Side-chain changes in a minibinder for a MerR family regulator

The target, a MerR family transcriptional regulator from Bacteroidota: MQKKYFITIEELCVKQNIDISFISSLQKIGLIEIITFKGIGFIEVKQLQQLERFIYLYYELDINFEGIDTITHLLQQIKHLQDEIVTIKNELRLYETNK

The starting binder, 77 residues long: SRLERRKRQFRQLSRDVARILNAAVAGEDSPEVRELLSAFGFSPEEARKNRKELEKLRDFIVAAIEALEAAEAAADD

This is the structural model for those sequences.
Amino acid sequence: MQKKYFITIEELCVKQNIDISFISSLQKIGLIEIITFKGIGFIEVKQLQQLERFIYLYYELDINFEGIDTITHLLQQIKHLQDEIVTIKNELRLYETNK
Amino acid sequence: SRLERRKRQFRQLSRDVARILNAAVAGEDSPEVRELLSAFGFSPEEARKNRKELEKLRDFIVAAIEALEAAEAAADD
């Protein structure tokens, strides 16, 4: 079982040079999950890769939040198809194994 | 078979997205291009004015699709 670890929203915003309002907006539309403890906001480290994608799209490519949501959904659809292919291949290997 | 149907769906969606993005970068004006740009928050005018950003978006999405394709190919092992 892997340890869970978190980064504060303050640390994240400083390191990435982003506004706290950006993080709030992502949370409002459901693209990230923020955990609040004793008035301090935290994000799980496992979300950082996806957050870096959102930062790139918003700040470098000037894509609005609706566009980021649409792009994210599209990539999730493609990933879902890939996951289904892997599942079916595993079922077929178990069924058709010859030794 | 189910596997071949899902493989066709995966390839079709991946190729269609890449094709339409490349067409958009090339400046083509078609219903497919307009629909995709609108979904990503670009008007046709903005796409023309912000060509470098559109090229970067195309590269970003194509790279993500290629990573998914590589993961699918590895699963064949």

The site is a long, mostly helical surface. Its nonpolar residues include the target's Leu57, Leu61, Ile71, Leu74, Leu75, Ile78, Leu81, Ile85 and Ile88, with charged and polar residues alongside and a loop at positions 62 to 64. The binder meets it mainly through helices 1 and 4 and the end of helix 2. All structures and binding outcomes here are computed, with none measured. Each trial alters the parent sequence, meaning the best binder so far.

1. Can the Asp76Lys variant out-bind the starting sequence? Result: No, it is predicted to fall short. Asp76, in the binder's tail, forms a salt bridge with the target's Lys89. The variant cannot be placed on the target with confidence, so its contacts are unknown, but reversing the charge plausibly turns an attraction into a repulsion. Asp76 stays.

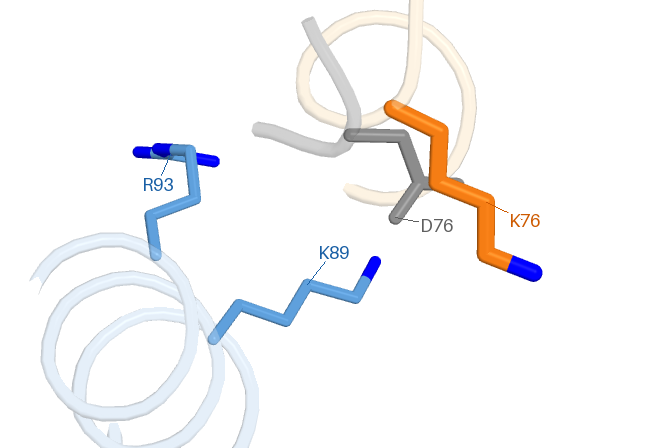
Asp76Lys, with the old side chain in gray, the new one in orange, and the target's Lys89 and Arg93 in blue. Only one of the repeated predictions is pictured each time, with dashes for its possible hydrogen bonds; some don't hold up in repeat predictions, and the text doesn't count them.

2. Does Glu53Lys make this a weaker binder of the target? Result: No, a far stronger one by prediction. On binder helix 4, Glu53 only grazes the target's Glu60 and Leu61, whereas lysine forms a salt bridge with Asp62 in the target's loop. This patch is acidic, so the change probably relieves repulsion while adding an attraction. The variant becomes the parent sequence.

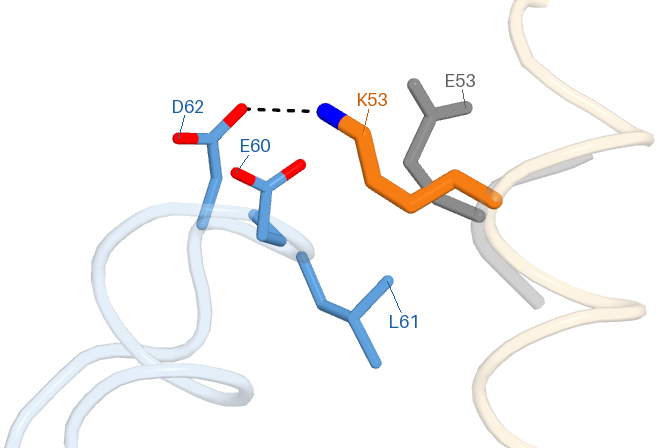
Glu53Lys beside the target's Glu60, Leu61 and Asp62.

3. What does Leu13Ala do to binding? Result: It weakens predicted binding. Leu13, on binder helix 1, rests against the target's Leu74 and Ile78. Alanine reaches neither and only brushes the target's Leu81. A lone methyl group seems too small to cover this nonpolar stretch, and the parent sequence keeps its leucine.

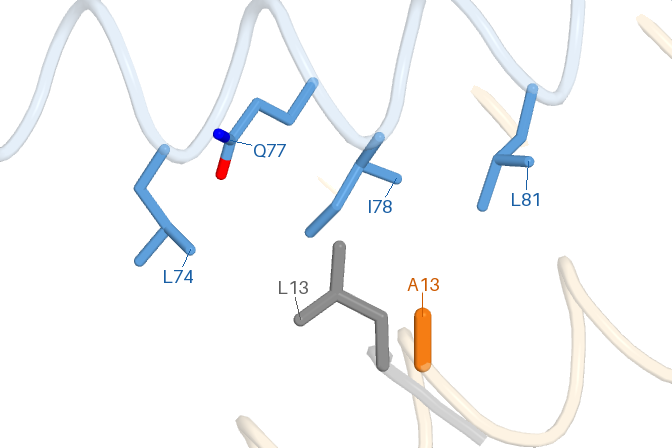
Leu13Ala with the target's Leu74, Gln77, Ile78 and Leu81.

4. Is the Gln9Val variant a stronger binder? Result: No, it is modelled as a weaker one. Either side chain at this helix 1 position meets the target's Leu81. Elsewhere, binder Arg6 stops packing against target Glu84, and binder Ala75 loses a backbone hydrogen bond to target Arg93. Valine branches close to the backbone and suits helices less well, which may shift how the binder sits. Gln9 remains.

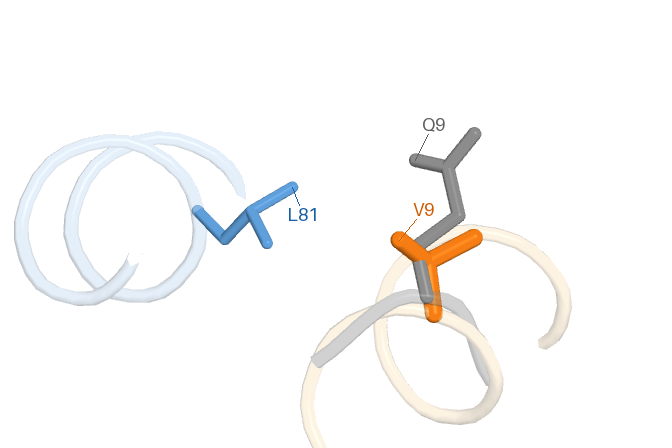
Gln9Val next to the target's Leu81.

5. Which way does affinity for the target move with Lys56Ile + Phe60Trp? Result: Sharply downward, in the prediction. Both changes are on binder helix 4. Isoleucine keeps the lysine's contact with target Leu61 and adds target Tyr56. Tryptophan, like the phenylalanine, meets the target's Arg53 and Leu57, but trades its Tyr56 for its Ile71 and Leu75. These contacts do not explain the drop. A bulkier ring or the loss of a positive charge near the acidic patch could be responsible, but neither is tested alone. Both changes are dropped.

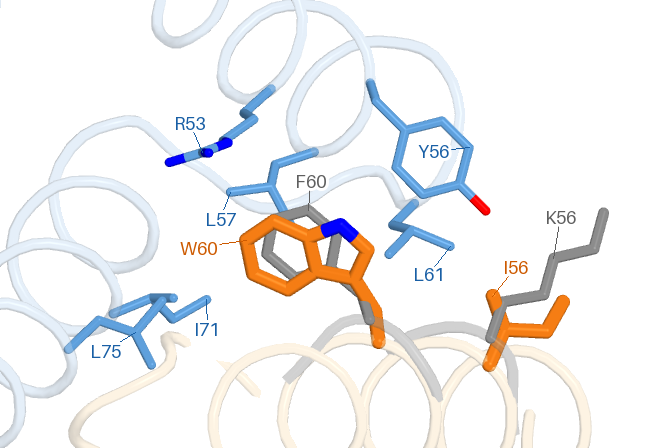
Lys56Ile + Phe60Trp among the target's Arg53, Tyr56, Leu57, Leu61, Ile71 and Leu75.

6. Can the Arg6Gln variant out-bind the parent sequence? Result: No, its computed binding falls short. Arg6, on binder helix 1, lies against the target's Glu84 and Ile88 and forms a salt bridge with that glutamate. Glutamine keeps both neighbours but offers a hydrogen bond in place of the bridge. A neutral polar contact appears to be too little compensation, and the change is set aside.

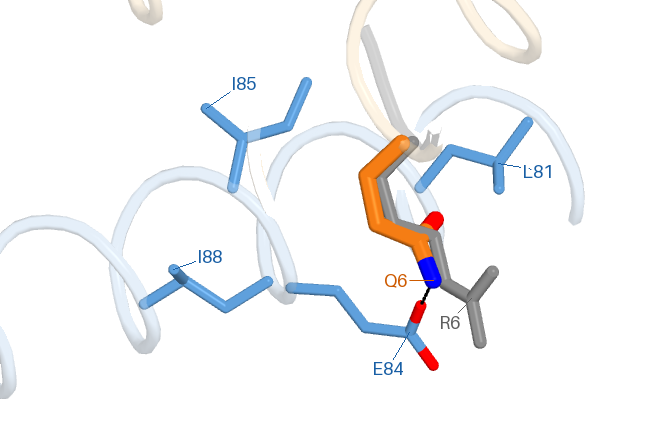
Arg6Gln with the target's Leu81, Glu84, Ile85 and Ile88.

7. Does Arg6Asn make this a weaker binder? Result: Yes, it is predicted to be weaker. Asparagine also replaces the salt bridge to target Glu84 with a hydrogen bond, and this shorter side chain gives up the packing against the target's Glu84 and Ile88 as well. The likely problem is that nothing makes up for these losses. The parent sequence is unchanged.

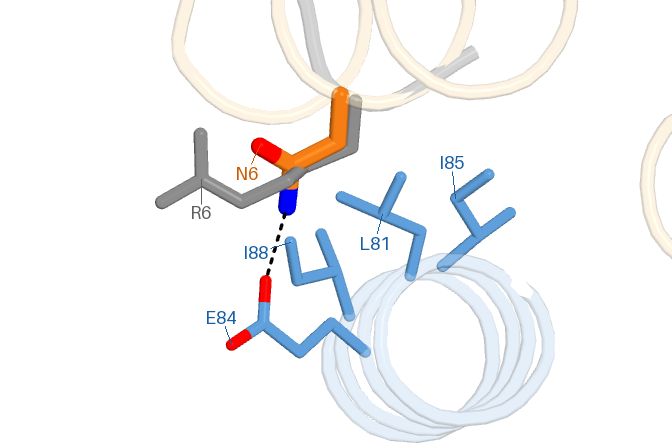
Arg6Asn with the target's Leu81, Glu84, Ile85 and Ile88.

8. What does Phe40Ile + Ala64Leu do to binding? Result: It weakens modelled binding. Phe40, on binder helix 2, spans the target's Thr70, Ile71 and Leu74, and of these isoleucine retains only Ile71. On helix 4, leucine keeps the alanine's contact with target Leu75 and adds target Arg53. Losing the broad aromatic ring is a plausible cause, although crowding by the leucine cannot be excluded. Neither change is kept.

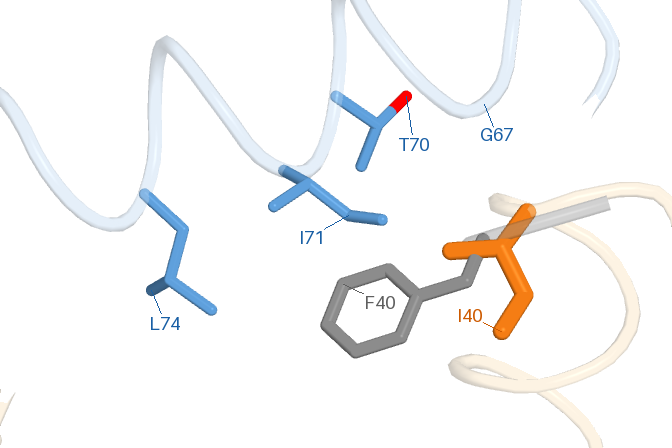
Phe40Ile facing the target's Gly67, Thr70, Ile71 and Leu74.

9. Is the Leu68His variant a stronger binder? Result: No, it is expected to be weaker. From binder helix 4, both leucine and histidine lie against the target's Ile78 and Lys79, so the contacts alone do not explain the difference. A flat, polar ring may match the isoleucine and the lysine's carbon chain less well than leucine does. Leu68 stays.

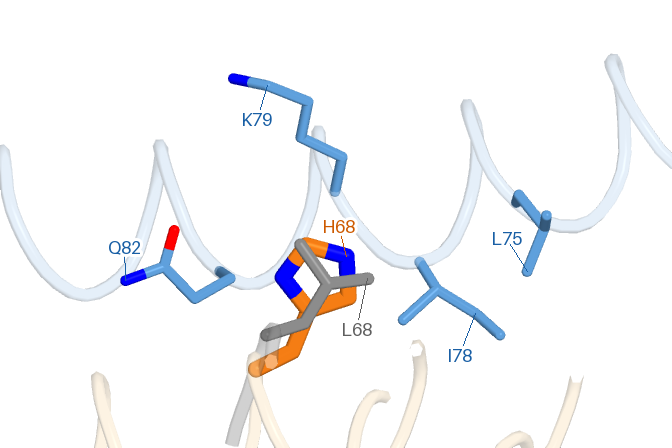
Leu68His beside the target's Leu75, Ile78, Lys79 and Gln82.

10. Which way does affinity move with Leu57Tyr? Result: Predicted affinity moves steeply downward. The binder's Leu57, on helix 4, sits against the target's Leu61. No reliable arrangement of the complex emerges for the tyrosine variant, so its contacts cannot be read. One possibility is that the large ring and its hydroxyl do not fit this nonpolar spot. The leucine is retained.

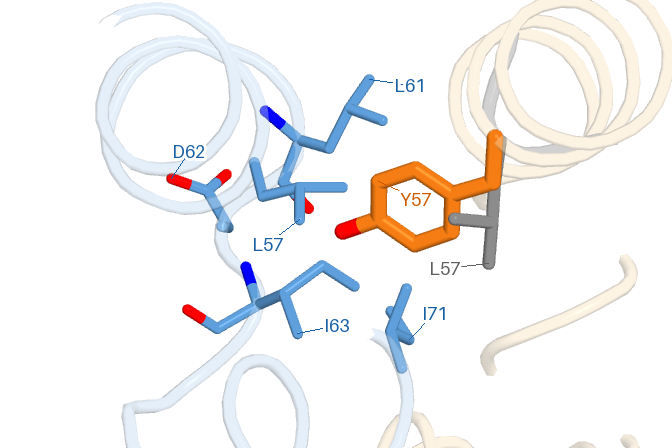
Leu57Tyr, laid onto the parent sequence's pose, with the target's Leu57, Leu61, Asp62, Ile63 and Ile71.

11. Can the Ser14Thr variant out-bind the parent sequence? Result: Yes, it is predicted to do so. Ser14, on binder helix 1, hardly reaches the target's Ile78, while threonine settles against it. The extra methyl group probably fills a small gap beside this isoleucine, which the binder's Phe10, Leu13, Ile65 and Leu68 also surround. Thr14 joins Lys53 in the parent sequence.

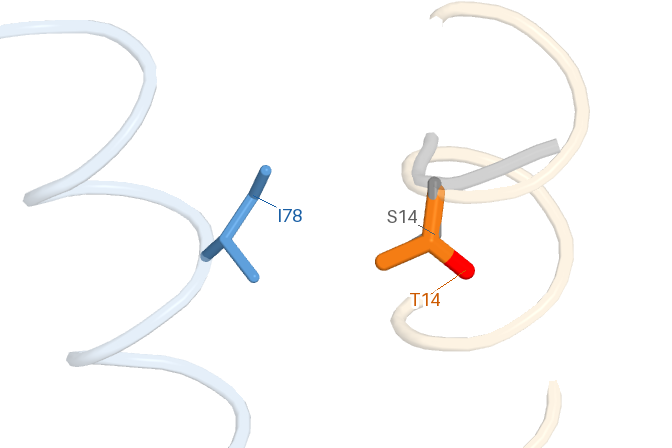
Ser14Thr next to the target's Ile78.

12. Does Ile61Met + Ala71Val make this a weaker binder? Result: No, computed binding is essentially unchanged. On binder helix 4, methionine keeps the isoleucine's contact with target Ile71 and adds target Leu75, while valine presses on target Gln82, which alanine only skims. Binder Leu13 gains contact with target Leu74, and binder Leu57 replaces binder Phe42 against target Ile63. The added contacts bring no clear net benefit, and the pair is not carried forward.

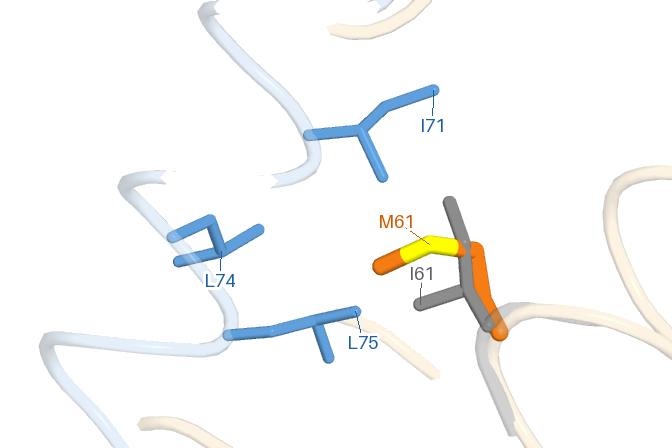
Ile61Met with the target's Ile71, Leu74 and Leu75.

13. What does Phe10Trp + Glu72His do to binding? Result: Nothing notable; predicted binding holds steady. Phe10, on binder helix 1, covers the target's Ile78, Leu81, Gln82 and Ile85, and tryptophan lets go of both isoleucines. On helix 4, histidine stays against target Gln82 but exchanges the glutamate's salt bridge to target Lys89 for packing and a hydrogen bond with target Asp83. Binder Leu13 also gains target Leu74. Gains and losses may cancel, and the parent sequence stands.

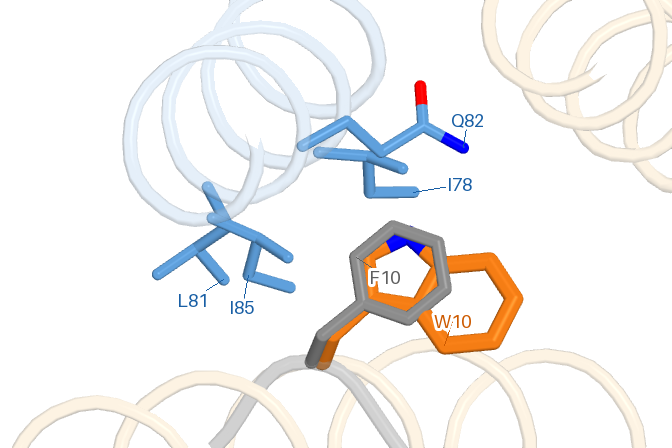
Phe10Trp facing the target's Ile78, Leu81, Gln82 and Ile85.

14. Is the Arg6Leu + Val17Thr variant a stronger binder? Result: Yes, it is modelled as stronger. Both changes lie on binder helix 1. Leucine keeps the arginine's packing against the target's Glu84 and Ile85 without the salt bridge, and threonine loosens the valine's contact with target Leu74. Binder Arg2 switches its salt bridge from target Glu91 to Glu84, which may make up for the missing arginine. Binder Leu13 gains target Leu74 and binder Glu72 gains a backbone hydrogen bond to target Lys89, while binder Leu3 and Lys7 lose packing with target Lys89 and Ile85, respectively. Leucine may suit this partly nonpolar spot better than glutamine or asparagine, but neither change can take the credit alone. Both enter the parent sequence.

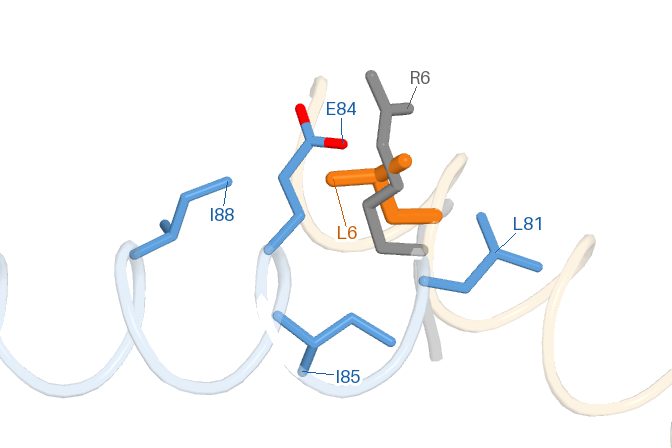
Arg6Leu with the target's Leu81, Glu84, Ile85 and Ile88.

15. Which way does affinity move with Lys56Arg? Result: Nowhere much; computed affinity stays put. On binder helix 4, arginine preserves the lysine's contact with target Leu61 and adds a hydrogen bond to target Tyr56 and a salt bridge to target Glu60. These polar links may only repay the cost of shedding water and fixing a flexible side chain in place. Lys56 remains.

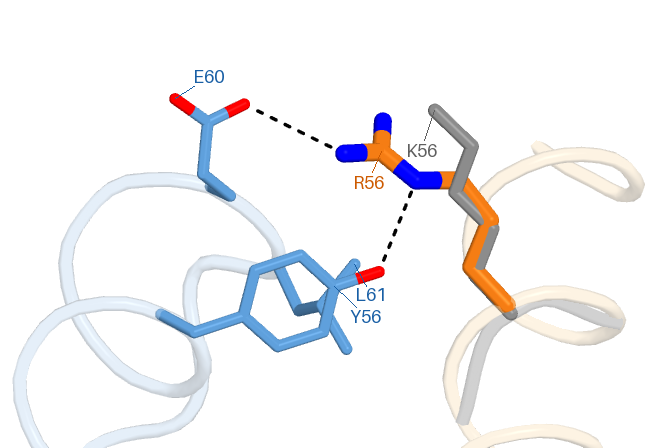
Lys56Arg beside the target's Tyr56, Glu60 and Leu61.

16. Can the Leu68Trp variant out-bind the parent sequence? Result: No, it falls short in the prediction. Tryptophan keeps the leucine's contacts with the target's Ile78 and Lys79 and extends to its Leu75 and Gln82. However, also on helix 4, binder Ala64 parts from target Leu75 and binder Ala75 from target Lys89. As with histidine, a rigid ring seems to fit less well than leucine, here perhaps propping the helix away. Leu68 stays.

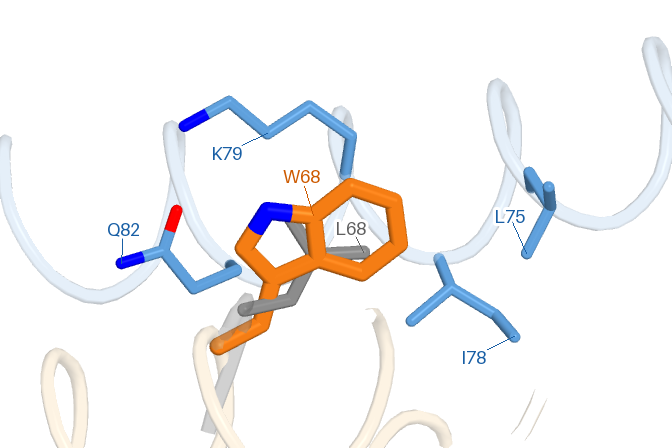
Leu68Trp among the target's Leu75, Ile78, Lys79 and Gln82.

17. Does Leu3Phe + Asp76Tyr make this a weaker binder? Result: Yes, predicted binding is weaker. On binder helix 1, phenylalanine keeps the leucine's contacts with target Ile85 and Ile88 and adds target Lys89. In the tail, Asp76 now only brushes the target's Lys89 and Arg93, whereas tyrosine leans on the former and makes a backbone hydrogen bond to the latter. Binder Lys7 moves from near target Lys89 onto target Ile85, binder Glu72 gains target Gln82, and binder Ala75 loses target Lys89. These mostly added contacts do not explain the result, and both changes are dropped.

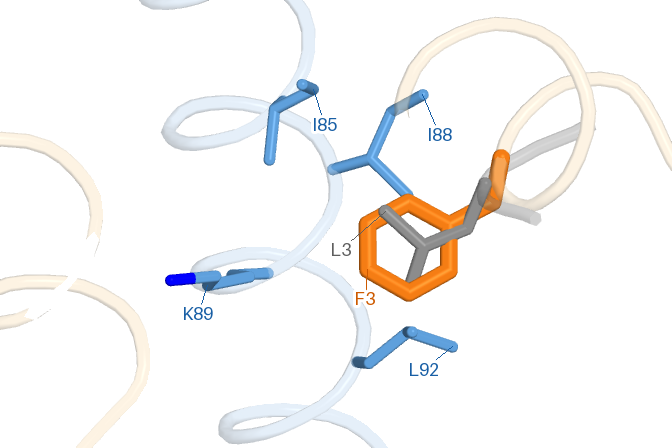
Leu3Phe with the target's Ile85, Ile88, Lys89 and Leu92.

18. What does Phe40Lys do to binding? Result: It greatly weakens modelled binding. Like isoleucine at this helix 2 position, lysine holds on to the target's Ile71 but loses its Thr70 and Leu74. Both variants suggest that the ring's breadth matters, and lysine probably pays a further price for bringing a charge onto a nonpolar surface. Phe40 is kept.

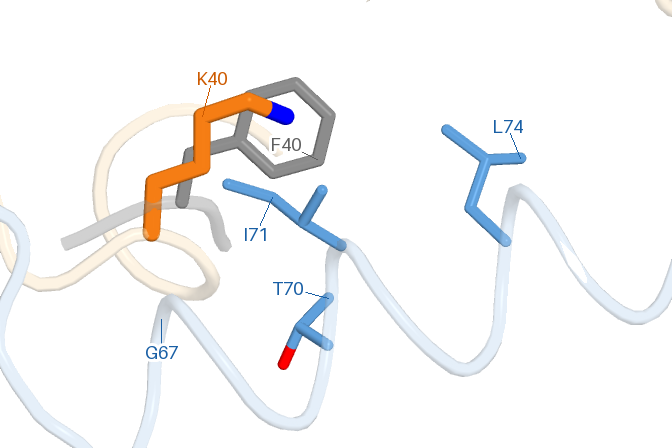
Phe40Lys facing the target's Gly67, Thr70, Ile71 and Leu74.

The best design of the series carries Arg6Leu + Ser14Thr + Val17Thr + Glu53Lys and is predicted to bind far more strongly than the start, with a confidently modelled interface.

Its sequence: SRLERLKRQFRQLTRDTARILNAAVAGEDSPEVRELLSAFGFSPEEARKNRKKLEKLRDFIVAAIEALEAAEAAADD

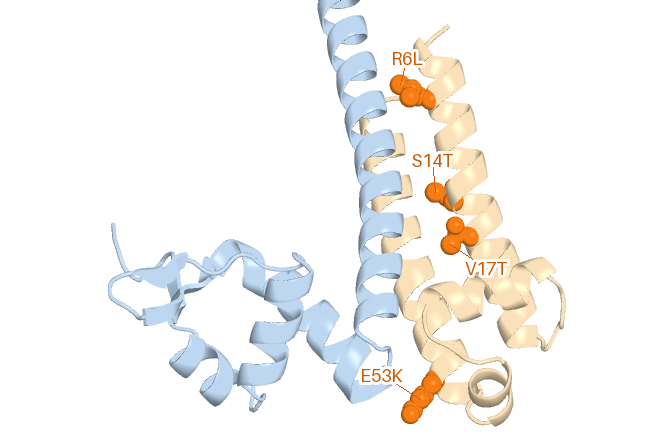
The whole final complex, with the target in pale blue, the binder in pale orange, and the side chains that differ from the start as orange spheres.

For this target, the predictions favor a closely fitted nonpolar face. On the binder, that means leucine at 13 over target Leu74 and Ile78, threonine at 14 beside target Ile78, phenylalanine at 40 across target Thr70, Ile71 and Leu74, leucine at 57 against target Leu61, and leucine at 68 against target Ile78 and Lys79. The binder's Leu3, Phe10, Phe60, Ile61, Ala64 and Ile65 fill out that face.

Around it, the predictions favor complementary charges, above all binder Lys53 opposite target Asp62. The best design also pairs binder Arg2 with target Glu84 and binder Glu72 with target Lys89. Binder position 56 accepts lysine or arginine, position 9 does better with glutamine than valine, and leucine at 6 is favored in combination with threonine at 17.

The predictions argue against shrinking binder Leu13 to alanine, removing the ring at 40, or placing tyrosine at 57, histidine or tryptophan at 68, a neutral amide at 6, or lysine at 76. They also disfavor the pairs Lys56Ile + Phe60Trp and Leu3Phe + Asp76Tyr. A larger side chain often touches more of this target without improving predicted binding, so matching the local shape and charge appears to matter more than adding contacts.